Side-chain swaps in a minibinder against a putative Dermatophilaceae oxidoreductase

The binder covered a patch of the target made up of several strands, two helical stretches and neighbouring loops, where small nonpolar side chains and a tryptophan lay among charged and polar groups. The target was a putative oxidoreductase from Dermatophilaceae, possibly a single domain of it, and the binder was a 63-residue miniprotein. All structures and binding effects described here were computed, and none was measured.

Target sequence: MSVETAYEDVCALTELLPERAAAAWVGGAQVALVRLLDDSVYAVAQHDPFSGANVMSRGIVGSAIVDGEQVPTLQSPMYKQAFDVRTGVCLTDPAVALATWPVQVCEGRVCVARAPHAGASLDASTSSATAVTEAG

Starting binder sequence: DDFDYYYVIFNGEPFETKEDNLLKVVELLAKENGIKKKYILQFDEDDGNYYAKNSPFTFKRKR

Predicted structure:
């Protein structure tokens, strides 16, 4: 079976507001799209793992310093946890992460992969341990 | 304190759903009506409502 990643054409870049998030349906999942000032676009899960609800697109886009690097963040509207939009990792609880999706912006169109990146899912805290248990 | 209910209004007809399902309802209605365009939803903190730009969908917060 081919490992080909299929993308959905979701919206025009101009439909996204800079430094804001919007919600989209991609591949049967609710995804929060974040457009930054440099026109980069990131896709993270709309599902907030702390509140249990699909509300991440209501969150605040911002930035934080992580290991001396400024990283773009999306802060939950409910419980204020901030997530690195590139990796999905919660800055205050690294064991928790939002799933993230590959995004391509081409000729003014935002295309999002139908499947999230491996290892960035909500199941990452439980699913990855089995492959390495003998080492530990 | 919980997530609100909304009406998704399409062709003048309201479809009641919980906030968690807004996108699902929009996707289903578009599909059932042969609309292949994807829509994105944005939330406005000032009025507490959602908007789908360039779409036939409007939203009304229930209460």
């Amino acid at each position: 079976m081919s490992v080909e990643t299929a993308y959905e054409d979701v919206c025009a870049l101009t439909e996204l507001l800079p430094e804001r998030a919007a919600a989209a349906w991609v591949g049967g999942a609710q995804v929060a799209l974040v457009r930054l000032l440099d026109d980069s676009v990131y896709a993270v899960a709309q599902h907030d793992p702390f509140s249990g609800a699909n509300v991440m697109s209501r969150g605040i886009v911002g930035s934080a310093i992580v290991d001396g690097e400024q990283v773009p963040t999306l802060q939950s509207p409910m419980y204020k946890q901030a997530f690195d939009v590139r990796t999905g990792v919660c800055l205050t609880d690294p064991a928790v992460a939002l799933a993230t999706w590959p995004v391509q912006v081409c000729e003014g169109r935002v295309c999002v992969a139908r499947a999230p990146h491996a290892g960035a899912s909500l199941d990452a805290s439980t699913s990855s341990a089995t492959a390495v248990t003998e080492a530990g | 304190d919980d997530f609100d209910y909304y009406y998704v209004i399409f062709n003048g007809e309201p479809f009641e759903t919980k906030e968690d399902n807004l996108l699902k309802v929009v996707e289903l209605l578009a599909k059932e009506n042969g609309i292949k365009k994807k829509y994105i939803l944005q939330f406005d903190e000032d009025d507490g409502n959602y908007y789908a730009k360039n779409s036939p969908f409007t939203f009304k917060r229930k209460r």

Each mutant was made from the best design up to that point, called the parent, and compared with it. Swaps always refer to binder residues.

The first mutant was D1W/E19D/E27L. In the binder, loop residue D1 had no stable target contact, loop residue E19 formed a salt bridge with target R58, and helical E27 lay against target W25. The predicted interface was about as good as the parent's, and the parent was kept. W1 reached target M78, while D19 and L27 preserved the old contacts. Elsewhere, binder D20 and K38 each lost a hydrogen bond and D20 and L23 gained contacts, so gains and losses may have cancelled.

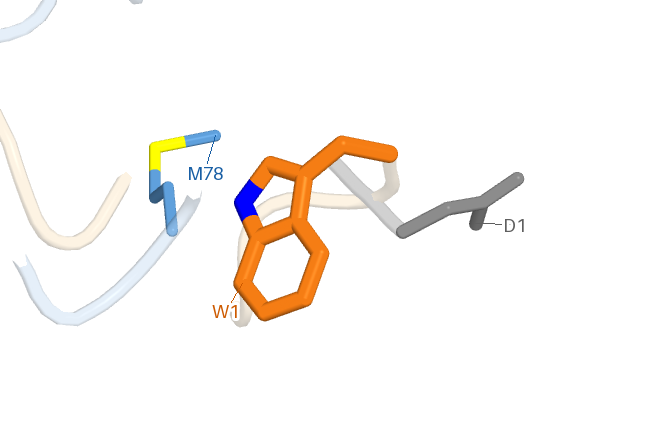
D1W beside target M78, with the old side chain in gray, the new one in orange and target residues in blue. Dashes in these pictures mark polar contacts in a single prediction; the text follows the consensus of the predictions, so the two can differ.

F3Y/D20N altered two loops, where F3 rested on target A53 and D20 hydrogen-bonded to target Q30 and the N54 backbone. Predicted affinity improved, and this mutant became the parent. Y3 had no lasting contact, but N20 kept those bonds, added one from its backbone to target N54 and packed against that residue. A neutral amide, able to donate as well as accept hydrogen bonds, may have suited this loop better than a carboxylate, although neither swap was tested alone.

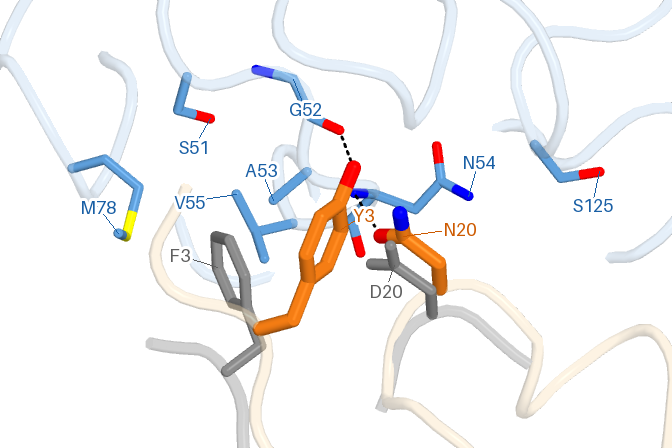
D20N and F3Y near target G52, A53, N54 and M78.

In L23M/L41M/Q42M, the original helical L23 sat against target A23, A24 and Q30. On the binder's third strand, L41 paired backbone to backbone with target A23, and Q42 bonded to the target E15 backbone. The modelled hold on the target was looser, and the swaps were dropped. M23 additionally touched target W25, M41 kept the pairing, and M42 traded its hydrogen bond for packing on target L16, L17 and A22. The extra packing perhaps failed to repay the lost bond and the cost of ordering flexible methionines.

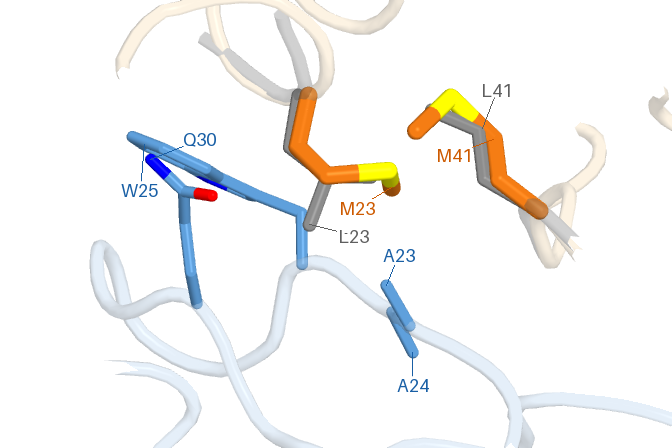
L23M and L41M with target A23, A24, W25 and Q30.

E19D/N20E/L41K changed the binder residues that bridged to target R58, bonded to target Q30 and N54, and paired with target A23, respectively. This mutant was expected to bind far more weakly than the parent and was discarded. No reliable bound arrangement emerged, so there were no new contacts to read. Because E19D had been tolerated earlier, suspicion fell on the longer, charged side chain at 20 or the lysine in the pairing strand.

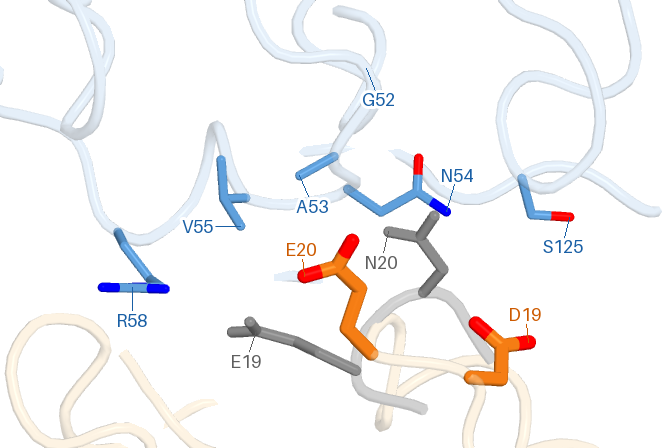
N20E and E19D, overlaid on the parent's pose, near target A53, N54 and R58.

N20T/N21L replaced the asparagine bonded to target Q30 and N54 and a loop neighbour that only grazed Q30. The result was a looser binder in the prediction, and it was not retained. T20 still bonded to both target residues but packed on A53 instead of N54, and L21 found no stable partner. The contacts did not clearly explain the decline, though an exposed leucine may have been unhelpful.

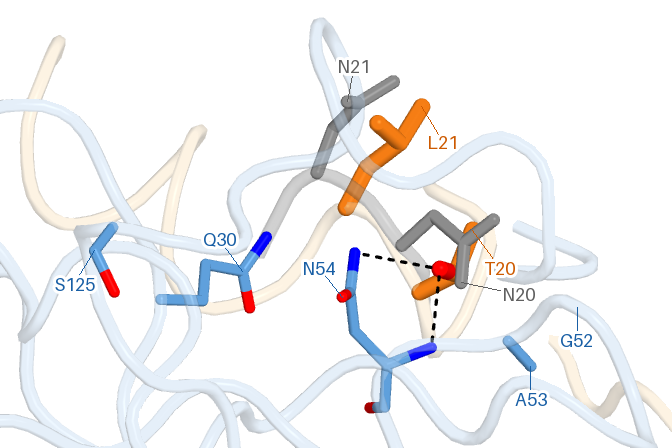
N20T and N21L near target Q30, A53 and N54.

Y3S/I40R/Q42E involved Y3, which had no steady contact, strand residue I40, which packed on target C11, E15 and A22, and Q42, bonded to the target E15 backbone. Adopting these swaps was predicted to bring a large loss of binding, so the parent stood. The complex could not be modelled with confidence. Arginine may have been too long and polar for the isoleucine's site, and E42 could have been repelled by target E15.

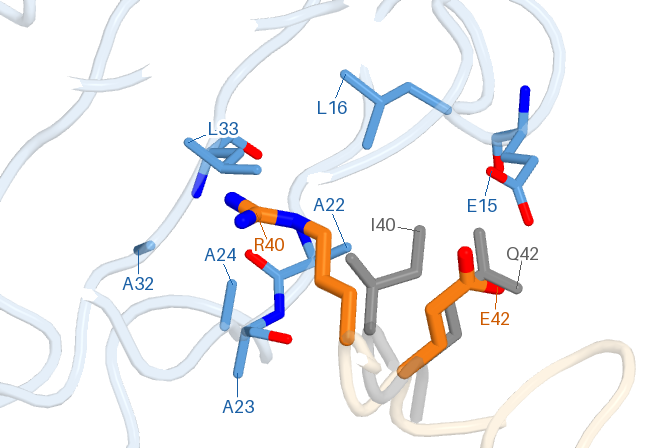
I40R and Q42E, overlaid on the parent's pose, near target E15, L16, A22 and A23.

Next came D1A/L41R/Y50D. D1 lacked a regular partner, L41 paired with target A23, and Y50, on the binder's fourth strand, lay against target R58. The computed interface was far poorer than the parent's, and the mutant was set aside. It had no dependable pose. Loss of the ring beside the arginine, a charge at 41, or both could have been responsible.

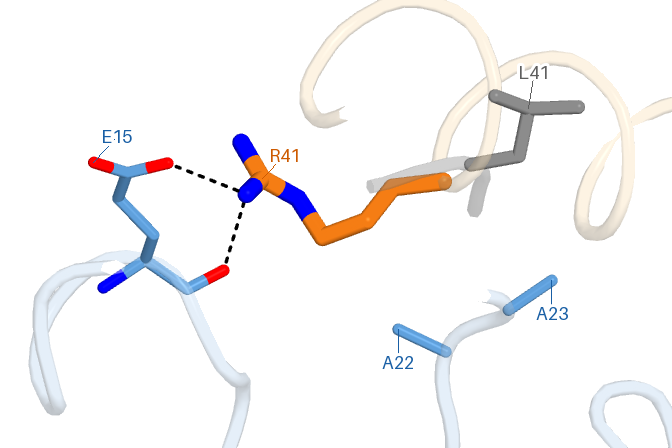
L41R with target E15, A22 and A23.

E45I/Y50L changed two residues near target R58, which loop residue E45 brushed and Y50 packed against. Predicted affinity was severely compromised, and the parent was unchanged. I45 packed on target R20, whereas L50 made no consistent contact. An aromatic face can form a cation–π interaction with arginine and leucine cannot, which offered a plausible explanation, though the loss of the acid at 45 may have contributed.

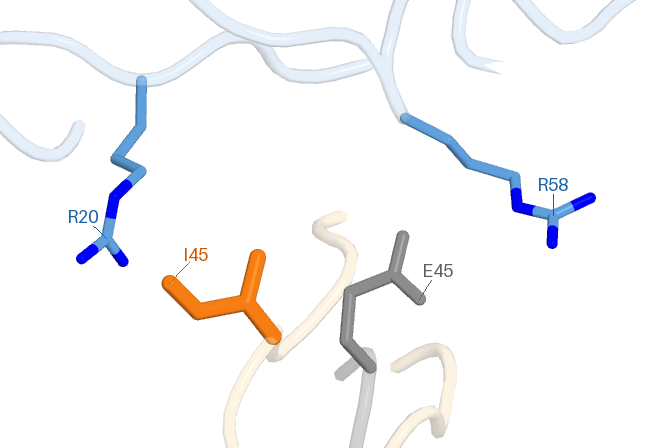
E45I with target R20 and R58.

L23D/K24E placed two acids in the binder's helix, where L23 had contacted target A23, A24 and Q30, and K24 had lain on target W25. The predicted grip loosened, and neither swap was kept. D23 touched the same residues plus W25 and hydrogen-bonded to Q30, while E24 stayed on W25. The contacts thus survived, but burying a carboxylate against alanines was probably costly, and glutamate may have suited the indole ring less than lysine did.

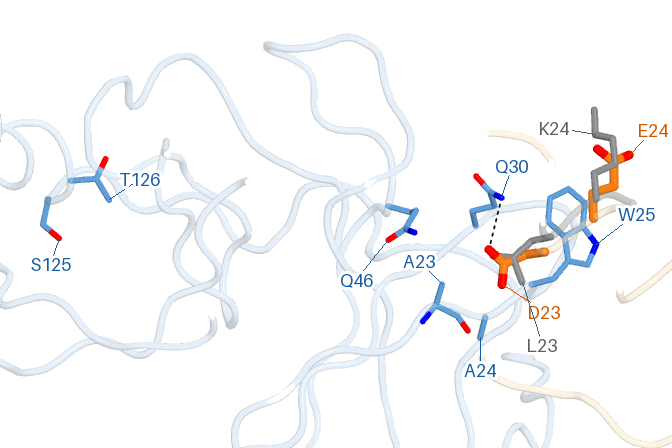
L23D and K24E with target A23, A24, W25 and Q30.

D2Y/N11K/Q42H combined swaps at two loop positions lacking steady target contacts with one at Q42, the hydrogen-bond partner of the target E15 backbone. The mutant was expected to bind more strongly than the parent and replaced it. H42 kept the bond and also packed on target A22, Y2 lightly touched target M78, and K11 made no stable contact. Histidine may have helped by supplying both the bond and packing, where methionine had supplied only packing, but its share was not isolated.

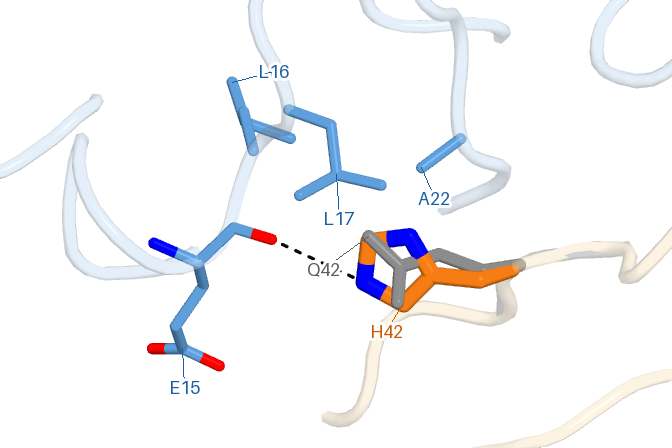
Q42H with target E15, L16, L17 and A22.

Y3M/L23T/I40Y was built on this new parent, in which Y3 packed on target G52 and A53 and bonded to the G52 backbone. L23 still met target A23, A24 and Q30, and I40 met target C11 and E15. The mutant was modelled as a much looser binder and was rejected. No credible pose was found. Threonine may have underfilled one packing site while tyrosine crowded the other, and methionine could not have made the tyrosine's side-chain hydrogen bond.

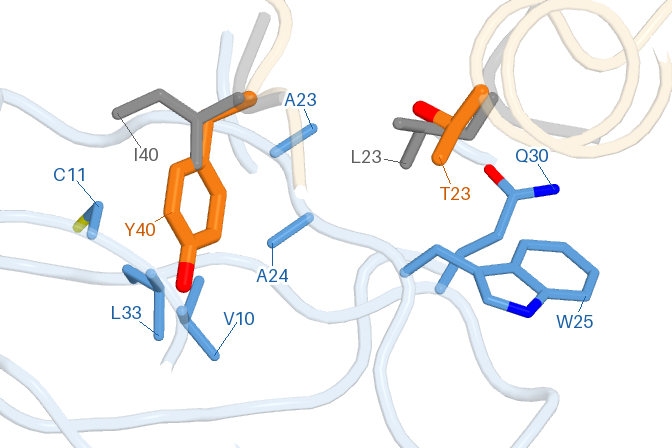
I40Y and L23T, overlaid on the parent's pose, near target C11, A23, A24 and Q30.

D1Y/L23S replaced D1, now hydrogen-bonded to target Y79, and the leucine lying on target A23, A24 and Q30. Taking on this pair was predicted to cost a great deal of binding, and the parent remained. The binder could not be placed reliably. An aromatic residue had been tolerated at position 1 in an earlier background, so the loss of leucine's nonpolar bulk seemed the likelier cause.

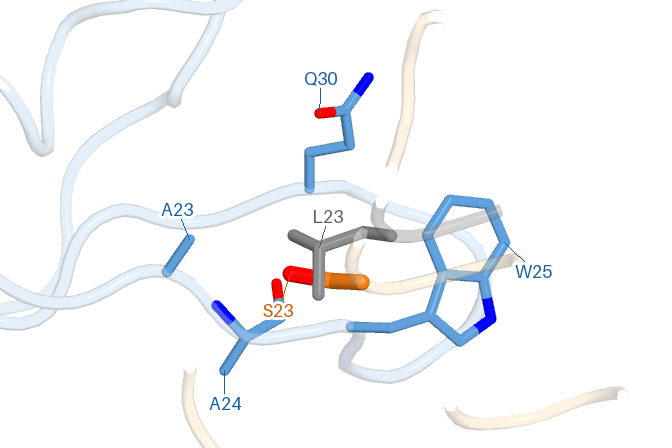
L23S with target A23, A24, W25 and Q30.

E27L/F43L/Y50L put leucine in place of E27, which lay on target W25, and of the two strand aromatics that packed on target R58. The predicted interface was much worse than the parent's, and the swaps were abandoned. All three leucines touched the same partners, but the binder shifted. Its K38 lost contact with target V10 and W25, while its I40 reached target A24 and its E45 formed a salt bridge with target R20. Since E27L had been tolerated before, the result suggested that R58 favored aromatic rings over aliphatic contact.

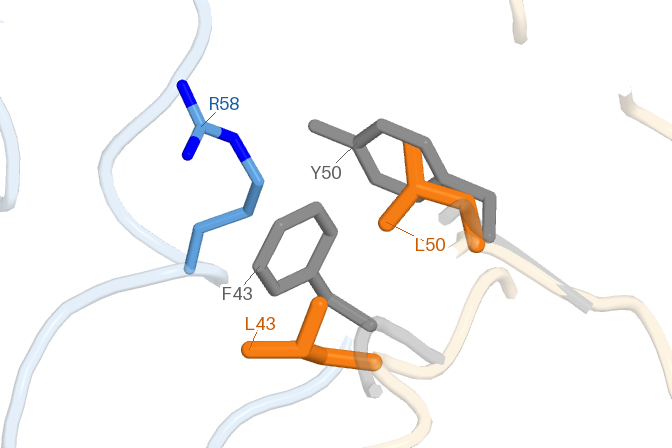
F43L and Y50L around target R58, with the parent overlaid on the mutant's pose.

In E19D/I40W/L41I, the original residues provided the salt bridge to target R58, packing on target C11 and E15, and backbone pairing with target A23. Computed affinity fell sharply, and the parent was retained. No trustworthy complex was obtained. Tryptophan may have been too large at 40, holding the paired backbones apart, although branching at 41 could also have interfered.

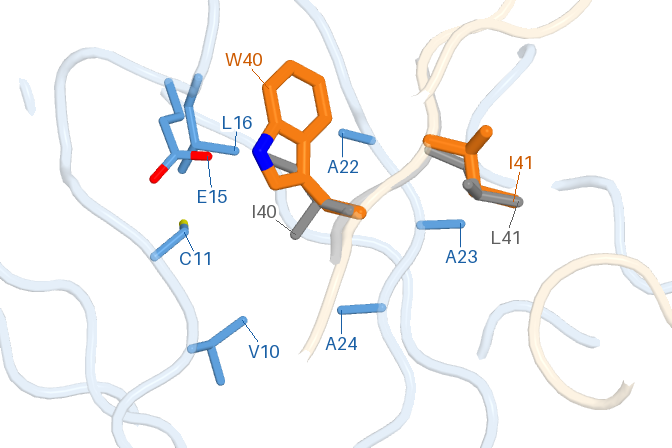
I40W and L41I, overlaid on the parent's pose, near target C11, E15, A22 and A23.

I40F/L41V/Y50L altered the same two strand positions, facing target C11, E15 and A23, along with the tyrosine on target R58. The predicted hold was far looser, and the mutant was not carried forward. Its pose was too uncertain to interpret. The outcome fitted both a size limit at 40 and a preference for a ring at 50, without separating them from the valine's effect.

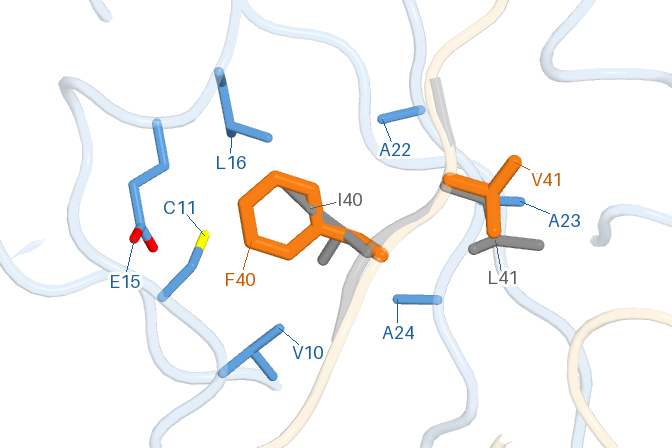
I40F and L41V with target C11, E15, A22 and A23.

F15Y/N21D/A30K changed a strand, a loop and a helix residue of the binder, none in steady contact with the target. Stronger binding was predicted, and the mutant became the parent. The new side chains made no stable target contacts either, so contacts did not explain the gain. An effect on the binder's own fold or charge distribution was possible.

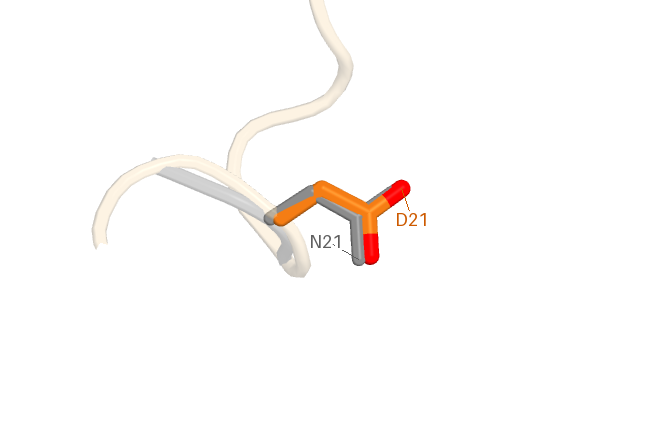
N21D, with no target residue near enough to be drawn.

In Y3H/I40A/F43V, the outgoing Y3 skimmed target G52, I40 packed on target C11, E15, L16 and A22, and F43 lay on target R58. The mutant was computed to be a looser binder, and the parent was kept. H3 had no steady contact, A40 only grazed target A22 and A23, and V43 still touched R58. New contacts from binder Y6, H42 and E45 to target R58, L16 and R20, respectively, apparently did not offset the reduced packing at 40 and the missing ring at 43.

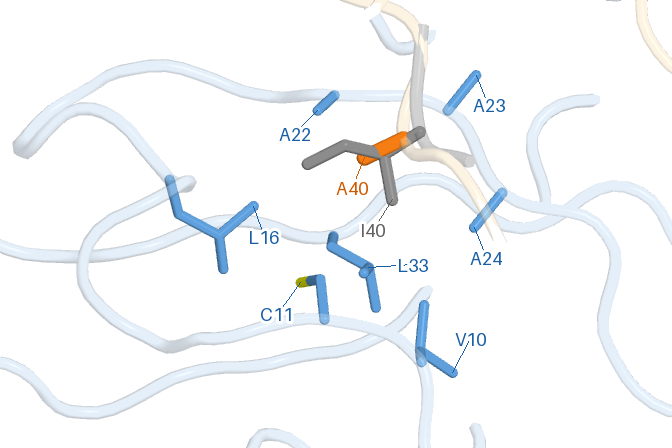
I40A with target C11, L16, A22 and A23.

The best design overall was D2Y/F3Y/N11K/F15Y/D20N/N21D/A30K/Q42H. It was predicted to bind far better than the starting binder, and its interface was modelled with confidence.

Final binder sequence: DYYDYYYVIFKGEPYETKENDLLKVVELLKKENGIKKKYILHFDEDDGNYYAKNSPFTFKRKR

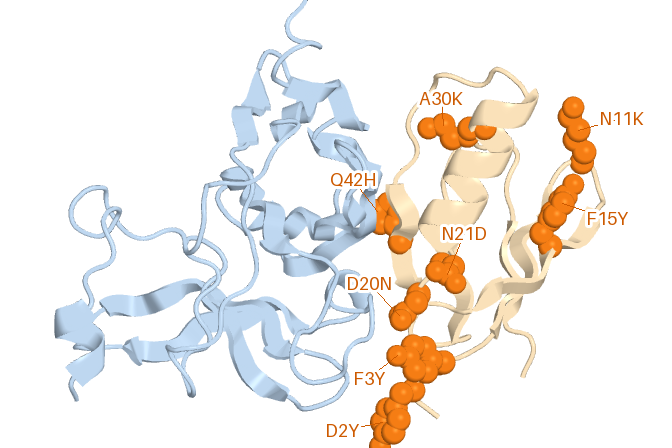
The final complex, with the target in pale blue, the binder in pale orange and side chains that differ from the start as orange spheres.

Because swaps always came in groups, the preferences at individual positions remained inferences. The predictions favored a binder strand that paired with target A23 through L41, flanked by a medium-sized nonpolar I40 on target C11, E15, L16 and A22, and by H42, which bonded to the target E15 backbone and packed on A22. They favored leucine at 23 against target A23, A24, W25 and Q30, and asparagine at 20 for hydrogen bonds with target Q30, G52 and N54. Target R58 was best served by an acid at 19 together with the rings of F43 and Y50. Binder K24 and E27 on target W25, K38 on target E8 and V10, and Y2 on target M78 and Y79 completed the interface.

The predictions argued against aromatic, charged or very small residues at 40, charged or β-branched residues at 41, small polar or acidic residues at 23, and removal of the rings at 43 and 50. Extra contacts alone did not ensure better predicted binding, and this surface appeared to reward side chains matched to each site in size and chemistry.